Student: The target is a chalcone isomerase domain-containing protein from Pseudoalteromonas.

Target sequence: MYKRQGNYSAGTHPIKFKLTYLRDFEAKEIVKATNEQWEHLGKKGLADKYDSKLLSIWPDIKKGDSLTLITNEQGMSTFYHNDEKIGEINEPQFSSDFLAIWLDKKTSEPKLRKQLLGN

Starting antibody Fv, with heavy (HC) and light (LC) chains each numbered sequentially: VH: EVQLVESGGGLVKPGGSLRLSCAASGFTLSKYIMNWVRQAPGKGLEWVGRIPIDTSGSPTDYAAPVKGRFTISRDDSKNTLYLQMNSLKSEDTAVYYCTTEPIRTRGYDNFGYWGQGTLVTVSS VL: QSVLTQPPSVSGAPGQRVTISCTGSSSNKDLSLPVYWYQQLPGTAPKLIIYGNSKRPSGVPDRFSASKSGPSASLAITGLQAEDEADYYCQSLDLSGIVRWVFGTGTKVTVL

Tutor: All structures and binding effects here are predicted by computation rather than measured.

Student: What does HC Glu101Leu/Thr105Ile do?

Tutor: HC Glu101 forms a salt bridge with target Lys85 and lies near the like-charged target Glu88, while HC Thr105 grazes target Ser56 and Ile86. The variant ranks far worse than the start. It has no reliable pose. Losing the salt bridge is a plausible cause, though the edits cannot be separated.

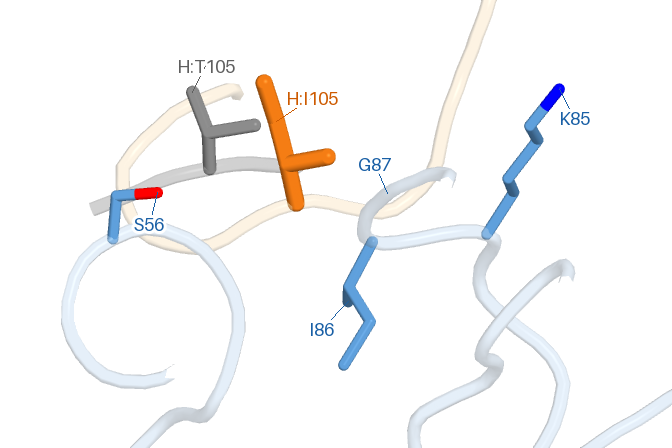
HC Thr105Ile, overlaid on the earlier pose, with the old side chain gray, the new one orange, and target Ser56, Lys85, Ile86 and Gly87 blue. Dashes in these pictures mark polar contacts in a single prediction; the text goes by what most predictions agree on, which may be fewer bonds.

Student: And HC Arg106Lys with LC Ser96Gly?

Tutor: HC Arg106 pairs with target Asp60 and hydrogen-bonds to the backbone of target Trp58; LC Ser96 brushes target Glu73. Predicted binding is essentially unchanged, so the start remains the running best. The lysine bonds to the backbone of target Leu55 instead, suggesting that this salt bridge is dispensable.

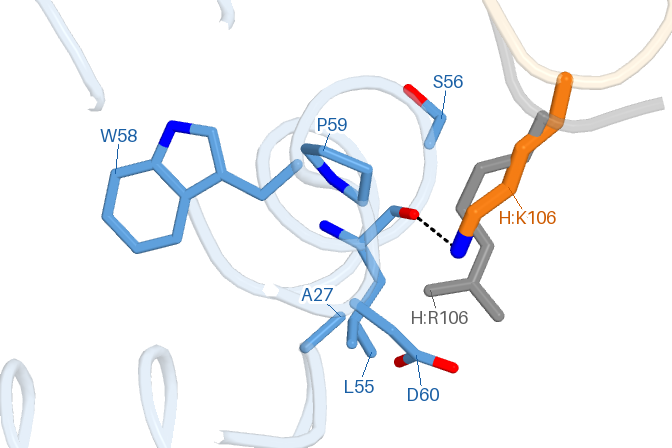
HC Arg106Lys beside target Leu55, Trp58 and Asp60.

Student: What about HC Ile53Pro/Arg106Lys?

Tutor: HC Ile53, in CDR-H2, has no stable target contact, and HC Arg106 has the partners just described. This variant outperforms the start in silico and becomes the running best. The lysine reaches the backbones of target Leu55 and Trp58, while HC Gly57 and Ser58 gain hydrogen bonds to target Asn90 and Glu88, respectively. Proline may favorably stiffen their loop, but it is not tested alone.

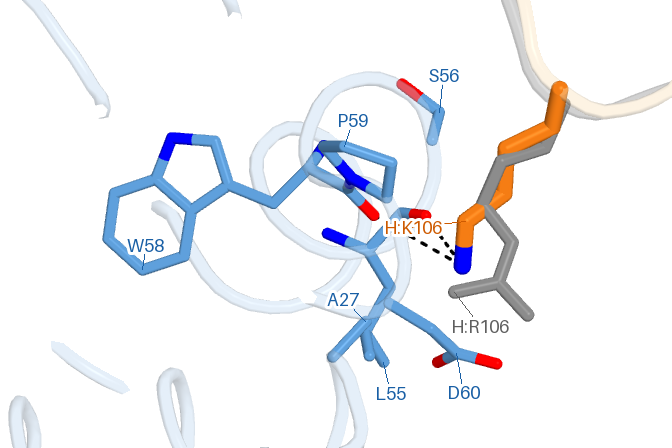
HC Arg106Lys with target Leu55, Ser56, Trp58 and Asp60.

Student: How does HC Arg50Met/Arg104Leu fare?

Tutor: HC Arg50 makes a salt bridge with target Glu88, close to the positive target Lys85. HC Arg104, in CDR-H3, bridges to target Glu84, hydrogen-bonds to target His81, rests against target Ile86 and pairs backbones with target Lys85. The result is a large predicted loss, with no dependable pose. Both edits remove a positive partner for a glutamate, so either could be responsible.

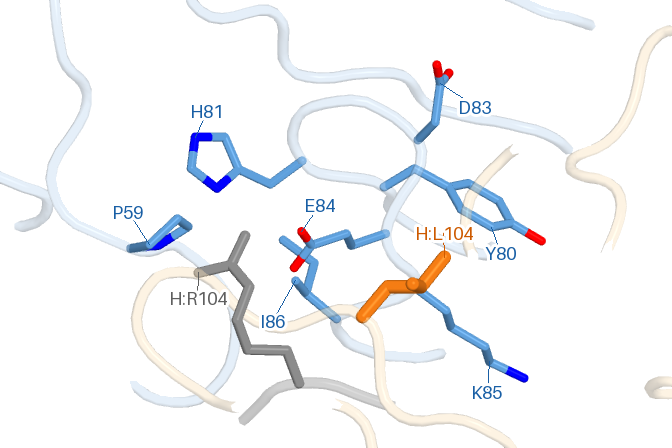
HC Arg104Leu, overlaid on the earlier pose, near target His81, Glu84, Lys85 and Ile86.

Student: What happens with LC Pro34Ala/Leu95Ile?

Tutor: LC Pro34 lies against target Tyr80. LC Leu95 contacts target Pro14 and Asn72 and shares a backbone hydrogen bond with target Glu73. The pair is predicted to diminish binding sharply. No clear pose emerges, but removing the proline ring or moving leucine's branch nearer the backbone could spoil the fit.

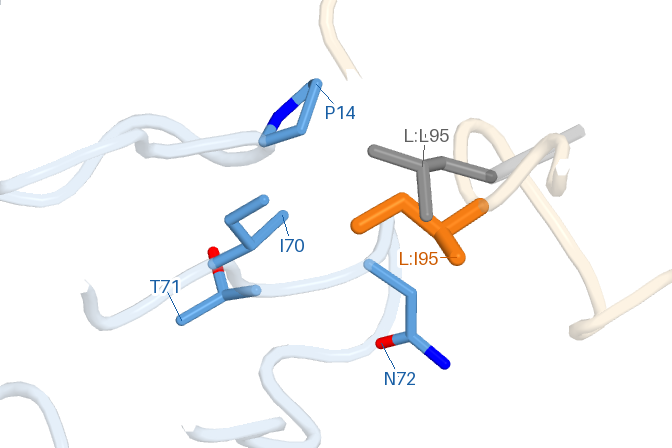
LC Leu95Ile, overlaid on the earlier pose, beside target Pro14, Ile70 and Asn72.

Student: And LC Lys29Leu/Leu33Gly/Ile98Val?

Tutor: LC Lys29 has no lasting contact, and LC Leu33 leans on target Ile70. LC Ile98 touches target Met76 and bonds through its backbone to target Asn72. This is a predicted gain, and all three edits join the running best. LC Gly33 and Val98 only skim the target, and LC Leu29 has no partner there. However, LC Pro34 now meets target Asp83, and LC Leu95 meets target Ile70. Smaller side chains may let these neighbors settle closer.

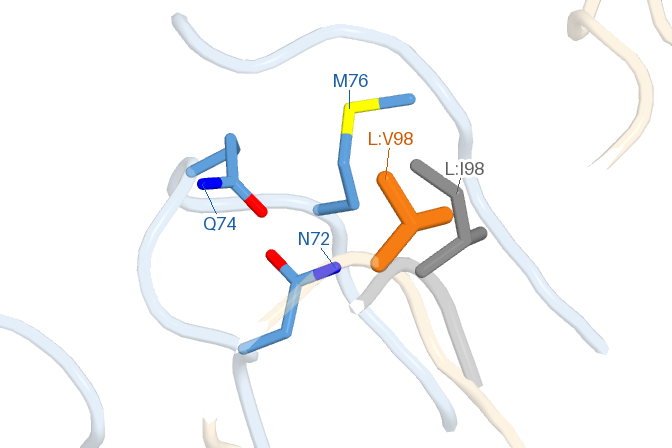
LC Ile98Val near target Asn72, Gln74 and Met76.

Student: What does HC Lys106Arg with LC Leu31Ser give?

Tutor: HC Lys106 bonds to the backbones of target Leu55 and Trp58; LC Leu31 lightly touches target Pro14 and Ile70. The variant ranks worse than the running best. Both new residues make only glancing contacts. The arginine loses the backbone bonds without recovering its original salt bridge, which may explain the drop.

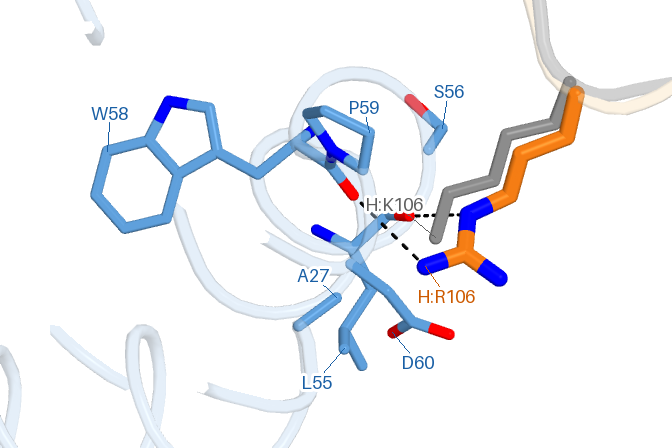
HC Lys106Arg alongside target Leu55, Trp58 and Asp60.

Student: How about HC Arg50Tyr/Pro102Glu?

Tutor: HC Arg50 pairs with target Glu88, and HC Pro102 just reaches target Lys85. This variant underperforms badly in silico and cannot be placed with confidence. Tyrosine cannot supply the salt bridge, and replacing proline may also loosen CDR-H3.

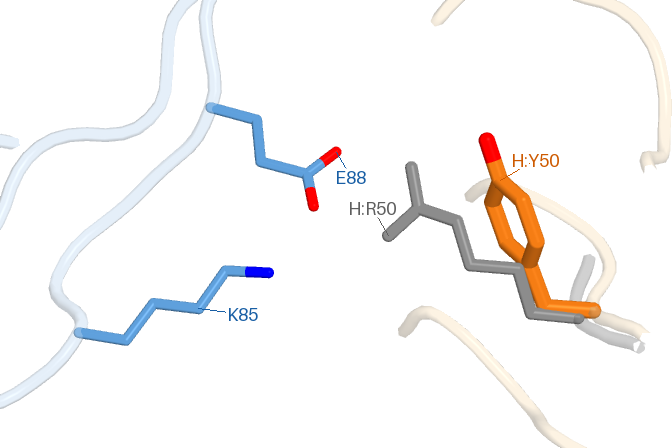
HC Arg50Tyr, overlaid on the earlier pose, with target Lys85 and Glu88.

Student: And LC Leu31Ser/Ser54Asn?

Tutor: LC Leu31 brushes target Pro14 and Ile70, while LC Ser54 has no persistent contact. The variant ranks about level with the running best and is not kept. LC Ser31 grazes target Lys16, and LC Lys55 loses its salt bridge to target Glu84. Serine seems tolerable here, which hints that HC Lys106Arg is the costlier edit in their earlier pairing.

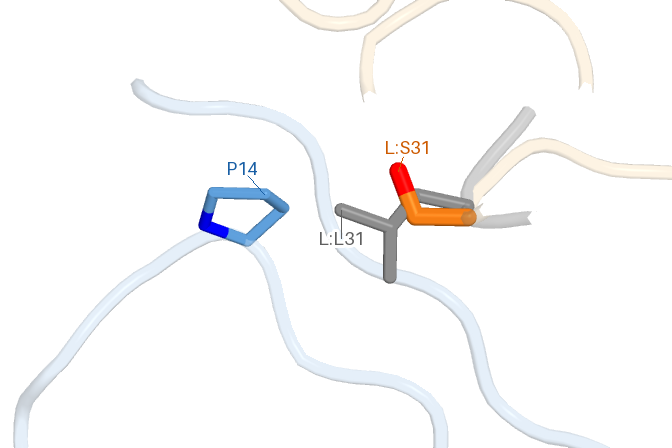
LC Leu31Ser next to target Pro14.

Student: What about HC Lys106Ser with LC Leu31Gly/Leu93Asp?

Tutor: HC Lys106 has its bonds to the target backbone, LC Leu31 its light contacts, and LC Leu93 skims target Tyr80. The combination is predicted to diminish binding. LC Asp93 gains a salt bridge with target Lys85, but HC Ser106 merely grazes target Ser56, and LC Leu95 loses its backbone bond to target Glu73. The new charge pair apparently cannot offset the losses.

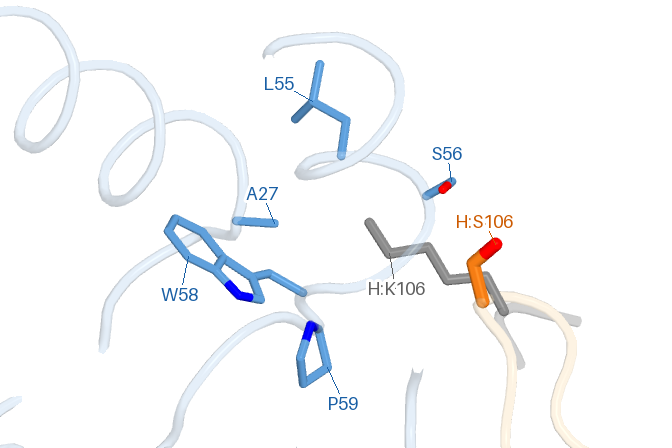
HC Lys106Ser near target Leu55, Ser56 and Trp58.

Student: What comes of HC Arg104Tyr/Lys106Ser?

Tutor: HC Arg104 engages target His81, Glu84, Lys85 and Ile86, while HC Lys106 holds the backbone at target Leu55 and Trp58. The predicted loss is large. The tyrosine makes only faint contacts, the serine has no stable one, and HC Ile103 comes off target Lys85. Since the previous variant carries HC Lys106Ser with a smaller drop, losing arginine's charge and hydrogen bonding is probably the greater problem.

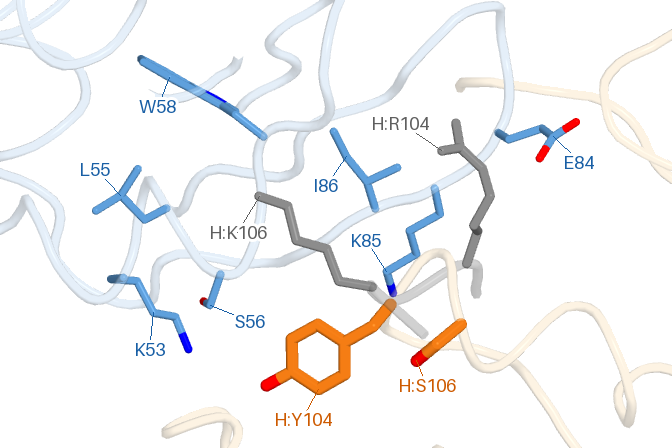
HC Arg104Tyr/Lys106Ser with target Lys53, Ser56, Glu84, Lys85 and Ile86.

Student: And HC Arg50Tyr with LC Leu31Glu/Gly52Tyr?

Tutor: HC Arg50 bridges to target Glu88, LC Leu31 brushes target Pro14 and Ile70, and LC Gly52 just meets target Asp83. The variant ranks far worse, and its pose is uncertain. Every variant replacing HC Arg50 shows a large predicted loss, which implicates its salt bridge, though other edits always accompany the change. Here, a tyrosine in place of glycine could also cause crowding.

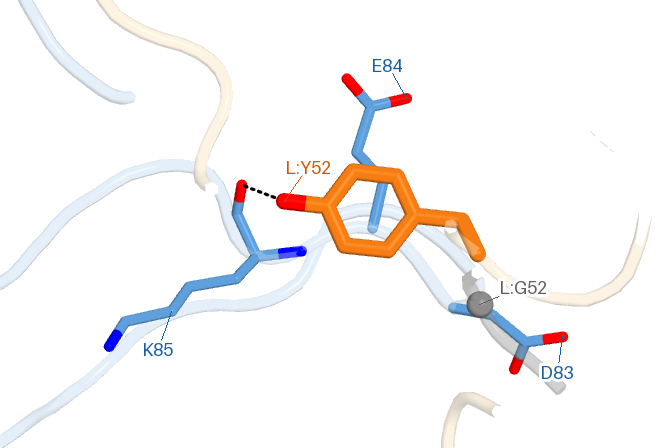
LC Gly52Tyr beside target Asp83, Glu84 and Lys85.

Student: How does HC Tyr32Phe/Phe111Glu do?

Tutor: Neither HC Tyr32, in CDR-H1, nor HC Phe111, in CDR-H3, touches the target consistently. The pair is predicted to boost binding and is carried into the running best. The new residues make no stable contact either. Elsewhere, HC Asn110 gains a hydrogen bond to target Glu84, and the LC Gly97 backbone gains one to target Glu73. Against that, HC Lys106 loses its backbone bonds and HC Asp109 approaches the like-charged target Glu84. An indirect shift of the loops is possible, but the contacts do not fully explain the gain.

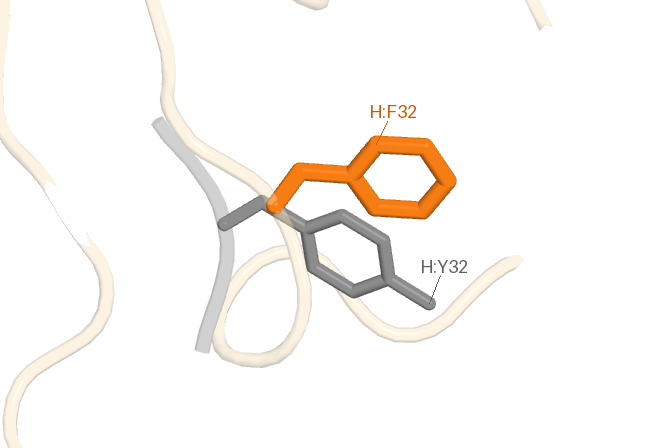
HC Tyr32Phe, with no target residue close enough to draw.

Student: What about LC Lys55Arg/Leu95Tyr/Gly97Tyr?

Tutor: LC Lys55 pairs with target Glu84 and bonds to the backbone of target Asn82. LC Leu95 nestles against target Pro14, Ile70 and Asn72; both it and LC Gly97 bond through their backbones to target Glu73. In silico, the variant underperforms the running best. LC Arg55 keeps the same contacts, LC Tyr95 leaves target Pro14 and bonds to target Tyr80, and LC Tyr97 switches to target Asn72. The bulky rings may shift the binder, since HC Arg104 stops packing against target Ile86 and HC Asn110 loses its bond to target Glu84.

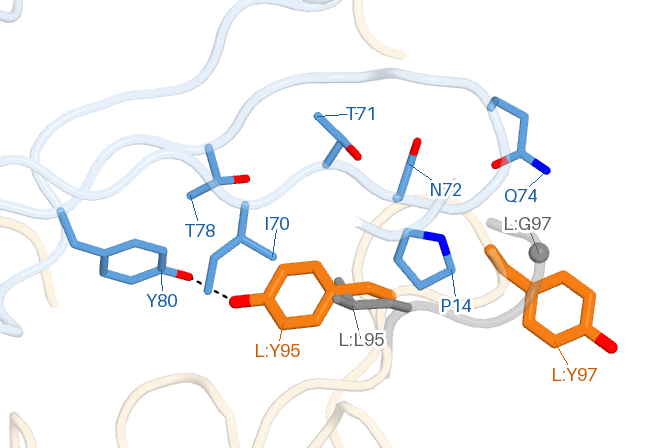
LC Leu95Tyr/Gly97Tyr among target Pro14, Ile70, Asn72 and Tyr80.

Student: And LC Leu93Ala/Val99Pro?

Tutor: LC Leu93 grazes target Tyr80, and LC Val99 has no stable contact. There is no appreciable predicted gain or loss, so the running best stands. LC Pro99 settles against target Met76, while LC Leu95 trades target Pro14 and Asn72 for target Tyr80. CDR-L3 seems to exchange one set of contacts for a comparable one.

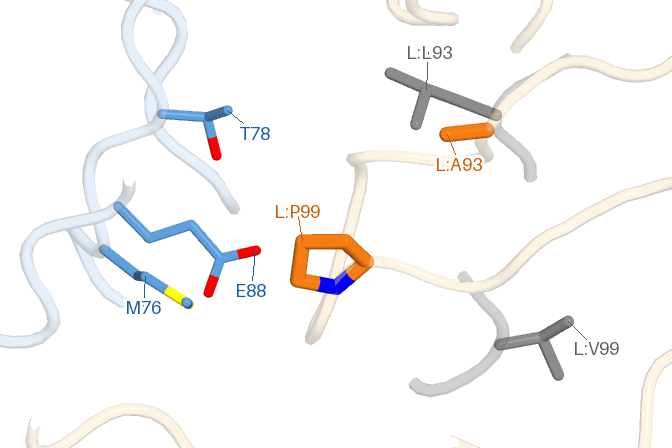
LC Leu93Ala/Val99Pro, with the old binder overlaid on the new pose, near target Met76, Thr78 and Glu88.

Student: What does HC Ser58Ile with LC Tyr51Ser do?

Tutor: HC Ser58 lightly touches target Glu88 and Asn90, and the framework residue LC Tyr51 rests against target Glu84. This variant ranks far worse. HC Ile58 gains packing against target Met76 and Glu88, but LC Ser51 has no firm contact. HC Arg104 also stops packing against target His81 and Ile86, and LC Lys55 loses its bond to target Asn82. The tyrosine ring may support this whole cluster, although the isoleucine could instead be displacing it.

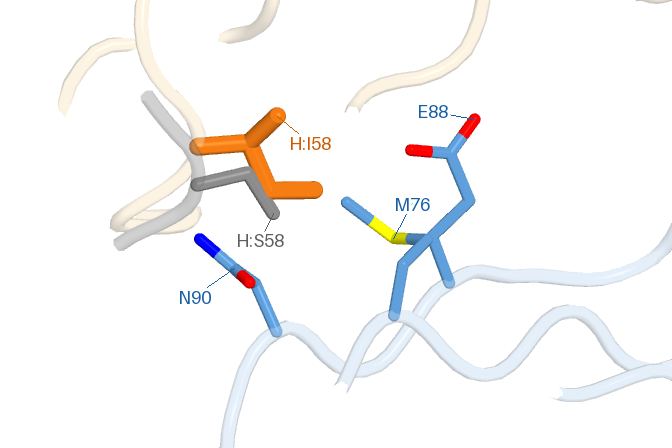
HC Ser58Ile beside target Met76, Glu88 and Asn90.

Student: Which design is best overall?

Tutor: The one carrying HC Tyr32Phe/Ile53Pro/Arg106Lys/Phe111Glu and LC Lys29Leu/Leu33Gly/Ile98Val. It ranks far better than the start, and its interface is predicted with confidence.

Final sequence: VH: EVQLVESGGGLVKPGGSLRLSCAASGFTLSKFIMNWVRQAPGKGLEWVGRIPPDTSGSPTDYAAPVKGRFTISRDDSKNTLYLQMNSLKSEDTAVYYCTTEPIRTKGYDNEGYWGQGTLVTVSS VL: QSVLTQPPSVSGAPGQRVTISCTGSSSNLDLSGPVYWYQQLPGTAPKLIIYGNSKRPSGVPDRFSASKSGPSASLAITGLQAEDEADYYCQSLDLSGVVRWVFGTGTKVTVL

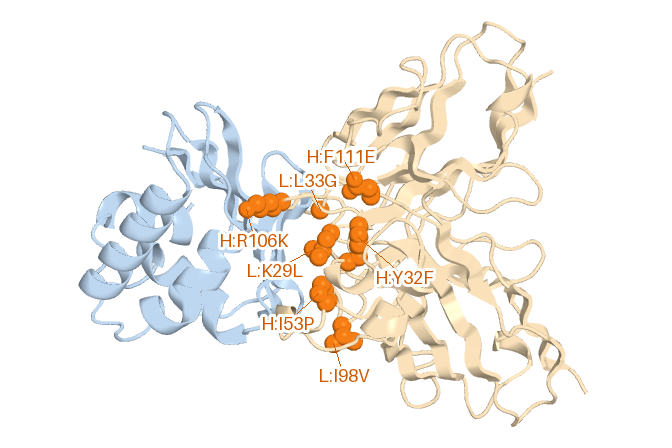
The final complex, with the target pale blue, the binder pale orange, and side chains that differ from the start as orange spheres.

Student: So what does this target want from a binder?

Tutor: The predictions favor complementary charges along the target strand from Glu84 to Glu88. That means HC Arg104 facing target Glu84, HC Glu101 facing target Lys85, and HC Arg50 facing target Glu88, with nonpolar HC Ile103 against target Lys85 and Ile86. Target Glu84 is further surrounded by aromatic LC Tyr51, positive LC Lys55 and polar HC Asn110.

Beside that strand, they favor modestly sized nonpolar side chains: LC Pro34 against target Tyr80 and Asp83, and LC Leu95 against target Pro14, Ile70 and Asn72. The CDR-L3 backbone adds hydrogen bonds to target Glu73.

The predicted gains come from combined edits around this core, several at positions without direct target contact. The predictions argue against neutralizing the core charges, shrinking LC Tyr51 or crowding CDR-L3 with aromatic rings, although each is seen only alongside other edits. They also suggest that a new salt bridge or nonpolar contact does not pay when established contacts are lost in the same variant.